The target was a 3-oxoacyl-[acyl-carrier protein] reductase from Cladophialophora, with the sequence: MRGRGEGCIINIASRAGTVTLPFAGAYSIAKCGLIRATACWQAELEVDGFGDKIHLYALHPGAVKTDMVLPIEDKVKRKYPEITAKWATFQKAFRVRPEVCGQTCAYLSTGRGKVLRGRYWDCEQDIGHVVAAGEEALHGLYDLKVDFLGGLPNDGGTAVATMERQ

The starting design was a 79-residue minibinder: MEIERERDGGLPFLRRERGDKVVLYLDANMPEEDEDEVRSLAREIVEDGLPFVIINGDGPSERQLELAREIIELIREAS

Predicted starting complex, target first:
């Protein structure tokens, strides 16, 4: 079979999937799910032997306004007009940055960002700097996690060794 | 190589001269009647084995996740 090329899959996610945003819960749930799915499916591709050829990314597009209008209901806008007015001003700044997202997609498509495969990325950050840090430095970063109180492990009660940090 | 394609209006399909890459933009807001064609385009791109970029664009929450899952399944079938 001819045609085993490299592939880059960019799922347009959102910072909304990583933070708490009042009145945007359904949107946040979907974006959180996309970030988690990107990580899971990259891990599965690696089990199947394709992890070096096909790279998935969950990308927060930065200040891109087009489809980034939060799906806030009209009744919420009427009840909390000051909050929603600030969002409108903020979204105007988003329109200034569609080129940043496009440049990030181009960068990722070259394969140079492969240390971030399966991870969440924010177009507004310096991707070259982060990639230069290398895969070992990124362990446990740019992915969803729950931090526990002072050294308590997030292991479901099964593994003490995960508390011995190295 | 017969994967250079454009569509007038309707679906965003970016077939560009990026050296050796084929780029496909998936619009998660696409009408249901266009879904079969978009899936066929994605399958063709993956199966042709040329370097590809697939961008799963923002849109309705359930639809975007479903498109992402379908792309992974296509890759596994083509392998």
């Amino acid at each position: 079979m001819r045609g085993r090329g490299e592939g880059c899959i960019i799922n347009i996610a959102s910072r909304a999937g990583t933070v708490t945003l009042p009145f945007a819960g359904a949107y946040s749930i979907a974006k959180c799910g996309l970030i988690r799915a990107t990580a899971c499916w990259q891990a599965e591709l690696e089990v199947d032997g394709f992890g070096d050829k096909i790279h998935l990314y969950a990308l927060h597009p930065g200040a891109v306004k087009t489809d980034m209008v939060l799906p806030i209901e009209d009744k919420v806008k009427r009840k909390y007009p000051e909050i929603t007015a600030k969002w409108a001003t903020f979204q105007k700044a988003f329109r200034v940055r569609p080129e940043v997202c496009g440049q990030t997609c181009a960068y990722l498509s070259t394969g140079r960002g492969k240390v971030l495969r399966g991870r969440y990325w924010d177009c507004e950050q310096d991707i070259g700097h982060v990639v230069a840090a290398g895969e070992e430095a990124l362990h446990g970063l740019y992915d969803l996690k729950v931090d526990f109180l002072g050294g308590l492990p997030n292991d479901g009660g099964t593994a003490v060794a995960t508390m011995e940090r190295q | 190589m017969e994967i250079e394609r454009e569509r007038d209006g309707g679906l965003p399909f970016l077939r560009r001269e990026r050296g050796d890459k084929v780029v496909l933009y998936l619009d998660a807001n696409m009408p249901e009647e266009d879904e079969d064609e978009v899936r066929s385009l994605a399958r063709e791109i993956v199966e042709d084995g040329l370097p590809f970029v697939i961008i799963n664009g923002d849109g309705p929450s359930e639809r975007q996740l479903e498109l992402a899952r379908e792309i992974i399944e296509l890759i596994r079938e083509a392998s």

At the site, the binder's third strand paired through backbone hydrogen bonds with the target segment from Glu6 to Ile12. Its second helix lay across a largely hydrophobic surface including target Leu34, Trp41 and Leu56, flanked by charged Lys31, Glu44 and Asp48. All structures and outcomes described here came from a prediction model, and real binding may differ.

The mutant V53L+I72F+S79L scored above the starting design and became the current lead. On the third strand, Leu53 added target Cys8 and Ile10 to valine's contact with Ser109. On the second helix, Phe72 kept target Trp41 and Leu56 and reached Leu45, while terminal Leu79 touched target Ile54 as well as Phe50. The larger side chains probably buried more nonpolar surface, although their contributions could not be separated.

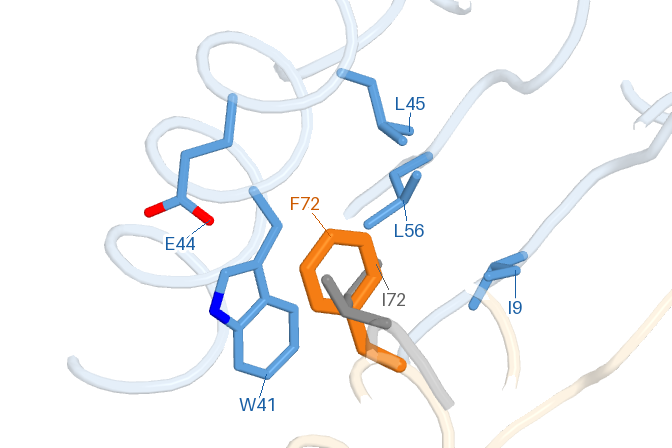
I72F, with the old side chain in gray, the new in orange, and target residues including Trp41, Leu45 and Leu56 in blue. Dashes in these pictures mark polar contacts in a single prediction; the discussion ignores those that don't recur across predictions.

D48Y+E62R left the prediction essentially unchanged and was not kept. Binder Asp48, on the first helix, had only grazed target Arg2, as Glu62 on the second had grazed Ala30. Neither replacement made a lasting contact.

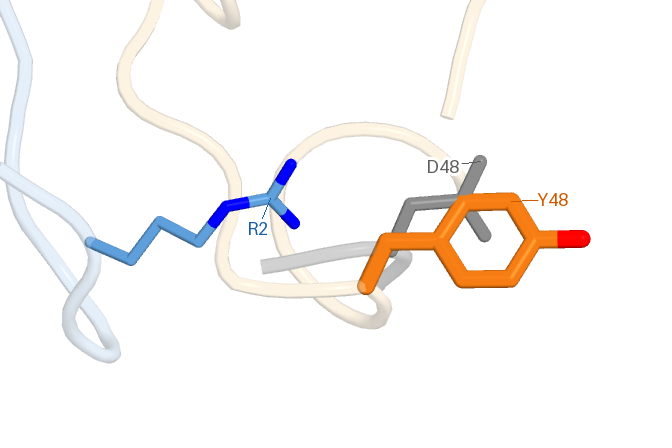
D48Y, shown with target Arg2.

F52Y+L53F+F72M came out behind the current lead in the prediction. On the pairing strand, Tyr52 kept phenylalanine's backbone bonds but lost target Ile54, while Phe53 gained target Cys105. Met72 no longer reached target Leu45. The lost hydrophobic contacts may have outweighed the gain.

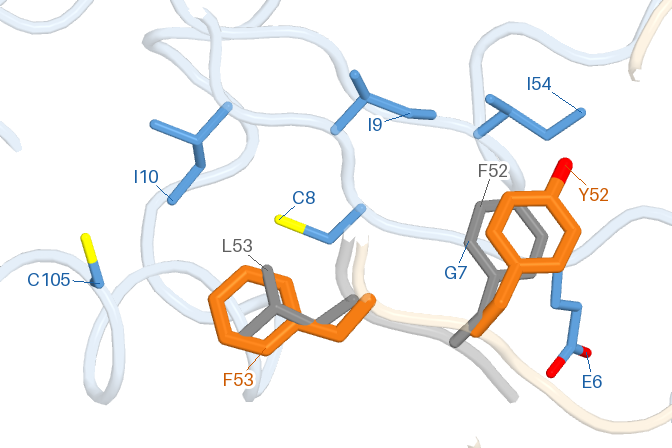
F52Y+L53F, with target Glu6 to Ile10, Ile54 and Cys105.

The calculation disfavored F52M+I54L+E62I. Binder Phe52 had lain against target Glu6, Gly7, Ile9 and Ile54; methionine gave up these contacts and the backbone bond to Glu6. Binder Leu54 preserved the strand pairing and touched target Ile9, and Ile62 met target Ala30. The binder also moved on the target, making the loss harder to assign.

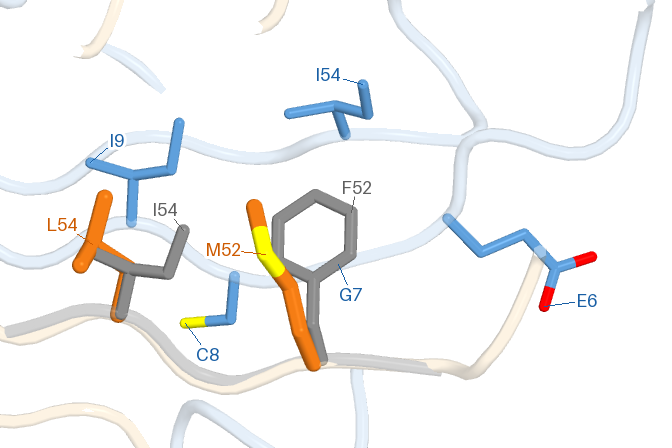
F52M+I54L, with target Glu6 to Ile9 and Ile54.

E47K+F52K+R76N scored far below the current lead. Lys52 retained only the backbone bond to target Cys8. Near the end of the second helix, the short, neutral Asn76 lost arginine's salt bridges to target Glu44 and Asp48. The change at first-helix position 47 removed a backbone bond to target Arg2.

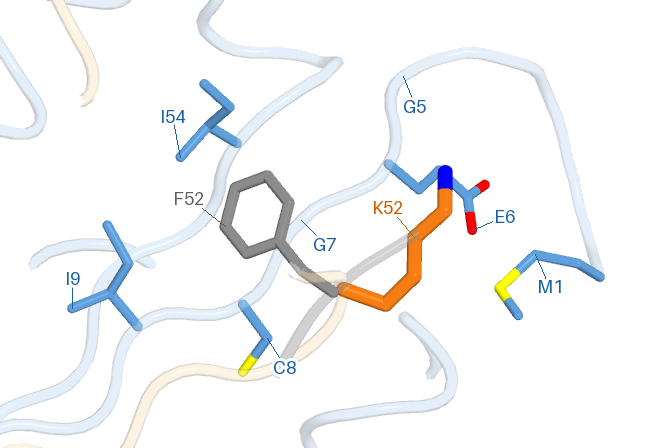
F52K, with target Gly5 to Ile9 and Ile54.

F52D+N56Y+R76H was predicted to impair binding severely. Asp52 traded the ring's contacts for a salt bridge to target Arg4. Further along the strand, Tyr56 touched target Ile9 but lost asparagine's hydrogen bond to Asn11, and His76 offered only a hydrogen bond to target Asp48. The new polar contacts seemed poor substitutes for the old interactions.

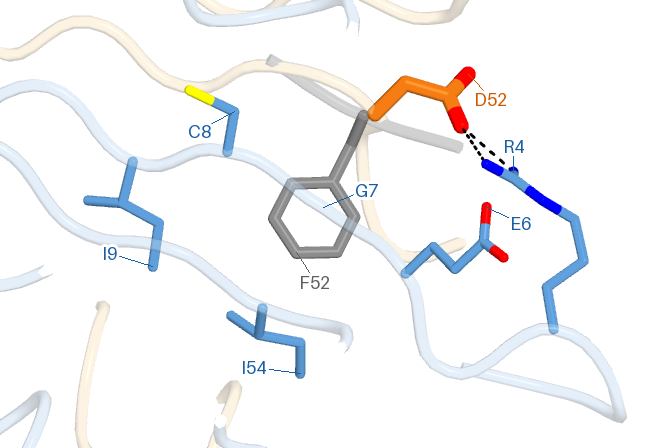
F52D, with target Arg4, Glu6 to Ile9 and Ile54.

The single change F72L fell far behind in the prediction. Leucine still touched target Trp41 and Leu45 but not Leu56, and binder Gln64 lost its hydrogen bonds to target Ile12 and Lys31. This suggested that the phenyl ring both filled the pocket and helped seat the whole helix.

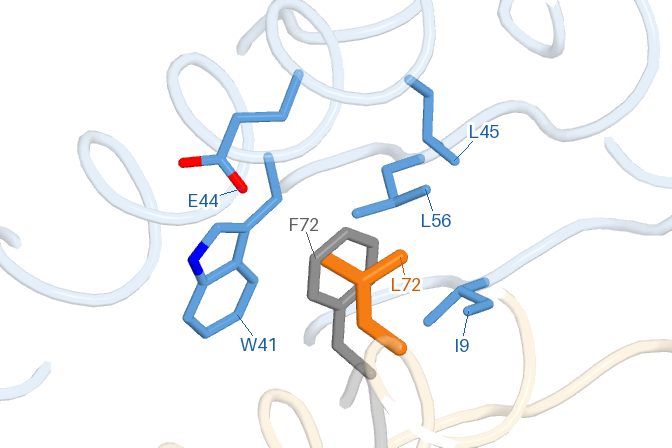
F72L, with target Trp41, Leu45 and Leu56.

E62F was favored by the calculation and was carried into the current lead. Where glutamate had only brushed target Ala30, phenylalanine rested against Ala26, Ile29 and Ala30. The small alanine side chains presumably left room for a broad ring, which suited this nonpolar patch better than a charge.

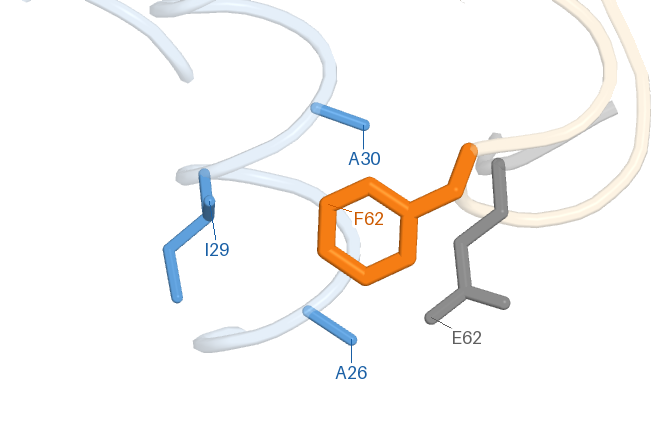
E62F, with target Ala26, Ile29 and Ala30.

N56K+S61Y+R69M came out far behind in the prediction. Lys56 kept the strand pairing and touched target Asn11 and Leu34, but lost the hydrogen bond to Asn11. On the second helix, Tyr61 reached target Ala26, Tyr27 and Pro71, which serine had scarcely engaged, while Met69 met Trp41 as arginine had. A charge placed beside target Leu34 was one plausible cost.

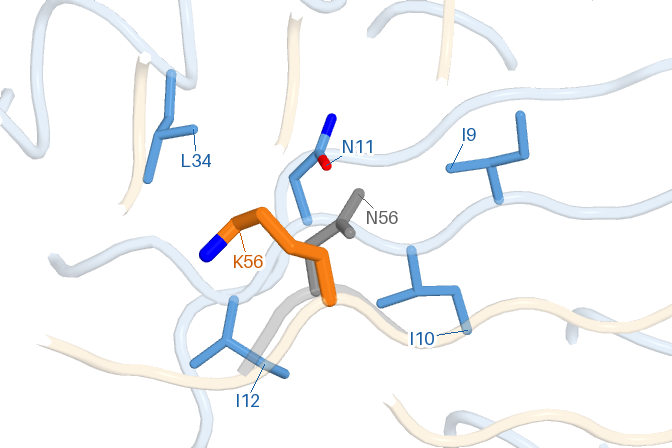
N56K, with target Ile9 to Ile12 and Leu34.

N56I+Q64E scored below the current lead. Ile56 touched target Asn11 but could not hydrogen bond through its side chain. On the second helix, Glu64 formed a salt bridge with target Lys31 but lost glutamine's bond to the Ile12 backbone. Amides, which both donate and accept hydrogen bonds, appeared better matched here.

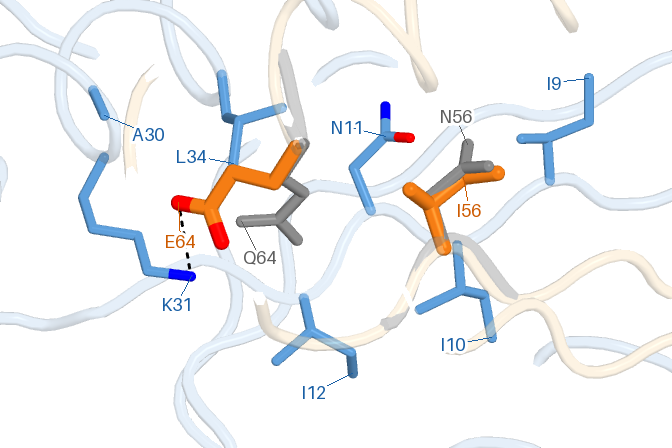
N56I+Q64E, with target Asn11, Ile12, Lys31 and Leu34.

R5D+V46F+F72V was predicted to impair binding. Binder positions 5, in a loop, and 46, on the first helix, made no persistent target contact before or after. The small Val72 kept target Trp41 but lost Leu45 and Leu56, making an underfilled pocket the likeliest explanation.

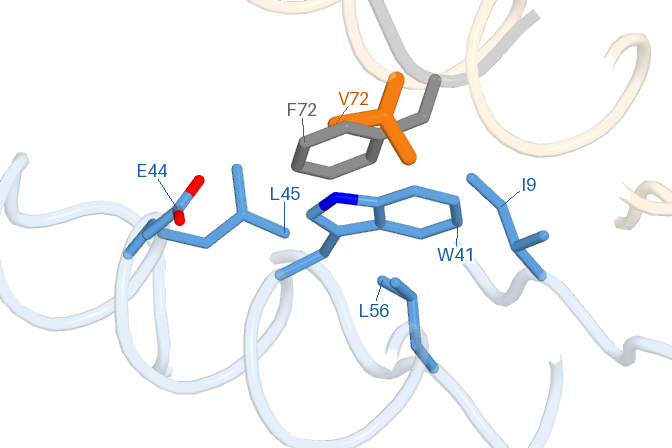
F72V, with target Trp41, Leu45 and Leu56.

A68R+F72Y was strongly disfavored by the calculation. Tyr72 kept the ring's contacts and added hydrogen bonds to target Glu44 and the Trp41 backbone. One helical turn away, Arg68 met target Leu34 instead of alanine's partner Trp41, and binder Gln64 lost its bond to target Ile12. Crowding by arginine or burial of the hydroxyl could have been responsible.

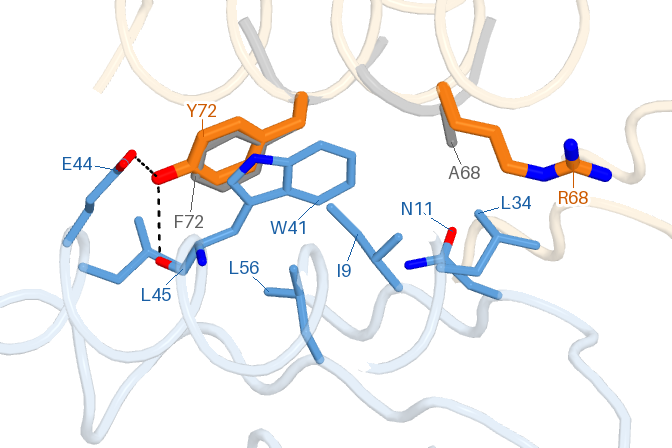
A68R+F72Y, with target Leu34, Trp41, Glu44, Leu45 and Leu56.

R18I+E35L came out ahead in the prediction, and both changes joined the current lead. Neither position, on the first strand and first helix respectively, held a consistent target contact before or after. The interface contacts did not explain the improvement.

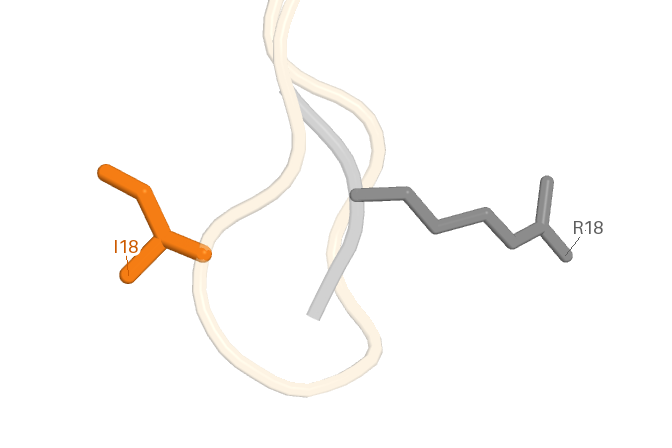
R18I, with the old binder overlaid on the new pose and no target residue near enough to draw.

A68Y+L79A scored far below the current lead. Tyr68 spread beyond target Trp41 to Ile9, Leu34 and Ala37 and hydrogen bonded to Asn11 and Thr38. However, Ala79 lost target Ile54, and binder Phe52 lost target Ile9 and Ile54. The bulky ring may have wedged the surfaces apart, though the shortened terminal side chain could also have mattered.

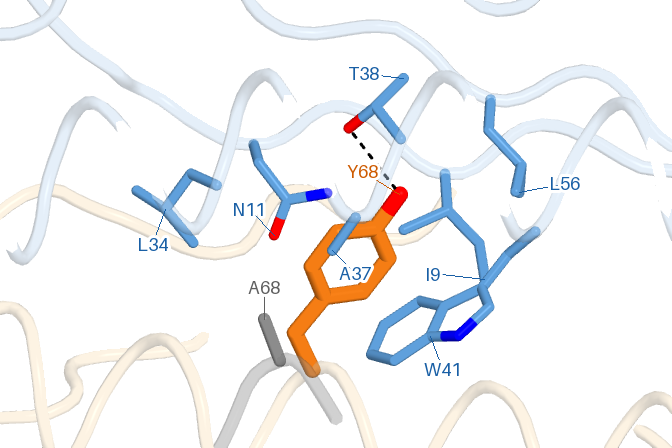
A68Y, with target Ile9, Asn11, Leu34, Ala37, Thr38 and Trp41.

For M1I+L65I+L79M, the calculation showed no clear difference, and the current lead stood. The binder repositioned, with its N-terminal Ile1 newly touching target Val64. Ile65, on the second helix, added target Ala30 to Gly33 and Leu34, and Met79 kept leucine's partners. Losses elsewhere, including binder Phe62 against target Ala26, may have offset the gains.

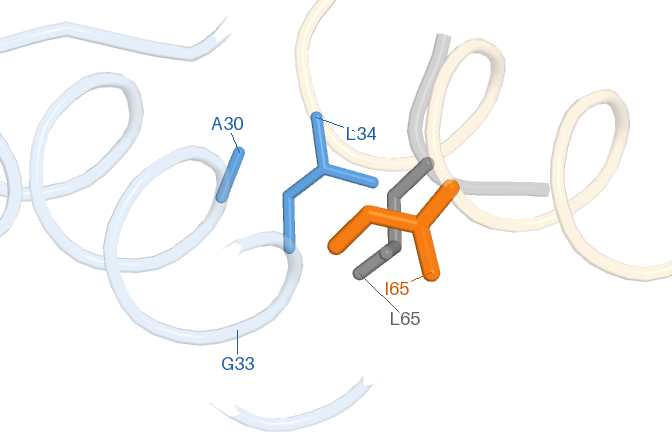
L65I, with target Ala30, Gly33 and Leu34.

S61W scored level with the current lead and was not adopted. Tryptophan lay against target Ala26, Tyr27 and Pro71, where serine had made only glancing contact, so added surface at this edge brought no evident benefit.

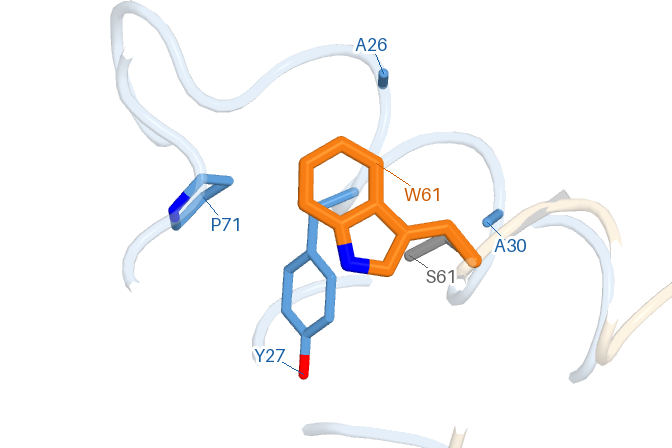
S61W, with target Ala26, Tyr27, Ala30 and Pro71.

The best design overall carried R18I+E35L+V53L+E62F+I72F+S79L and scored far above the start, with a confidently predicted interface. Its sequence was: MEIERERDGGLPFLRREIGDKVVLYLDANMPEEDLDEVRSLAREIVEDGLPFLIINGDGPSFRQLELAREIFELIREAL

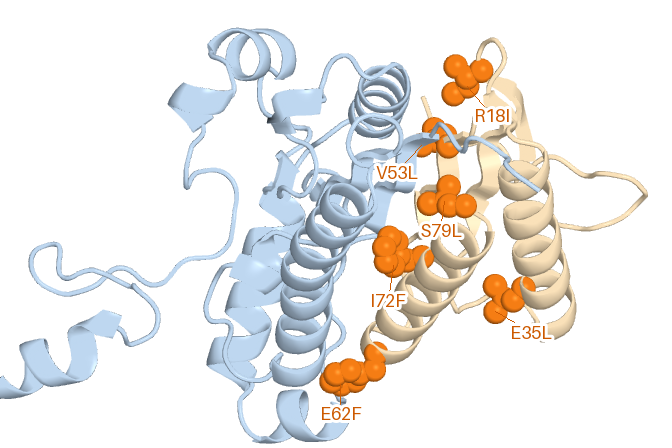
The final complex, with the target in pale blue, the binder in pale orange and the changed side chains as orange spheres.

Overall, the predictions favored a binder strand paired with target Glu6 to Ile12, beside a helix presenting well-fitted hydrophobic side chains. Single changes gave the firmest support to phenylalanine at binder position 72, against target Trp41, Leu45 and Leu56, and at 62, against target Ala26, Ile29 and Ala30. Combined changes pointed to binder Phe52 over target Ile9 and Ile54, leucines at 53 and 79, and a small residue at 68. They also favored keeping the binder's polar anchors: Asn56 to target Asn11, Gln64 to target Ile12 and Lys31, and Arg76 to target Glu44. The features to avoid, by these predictions, were smaller side chains at 72, replacement of Phe52, bulk at 68 and loss of those anchors, even where a substitution added contacts of its own.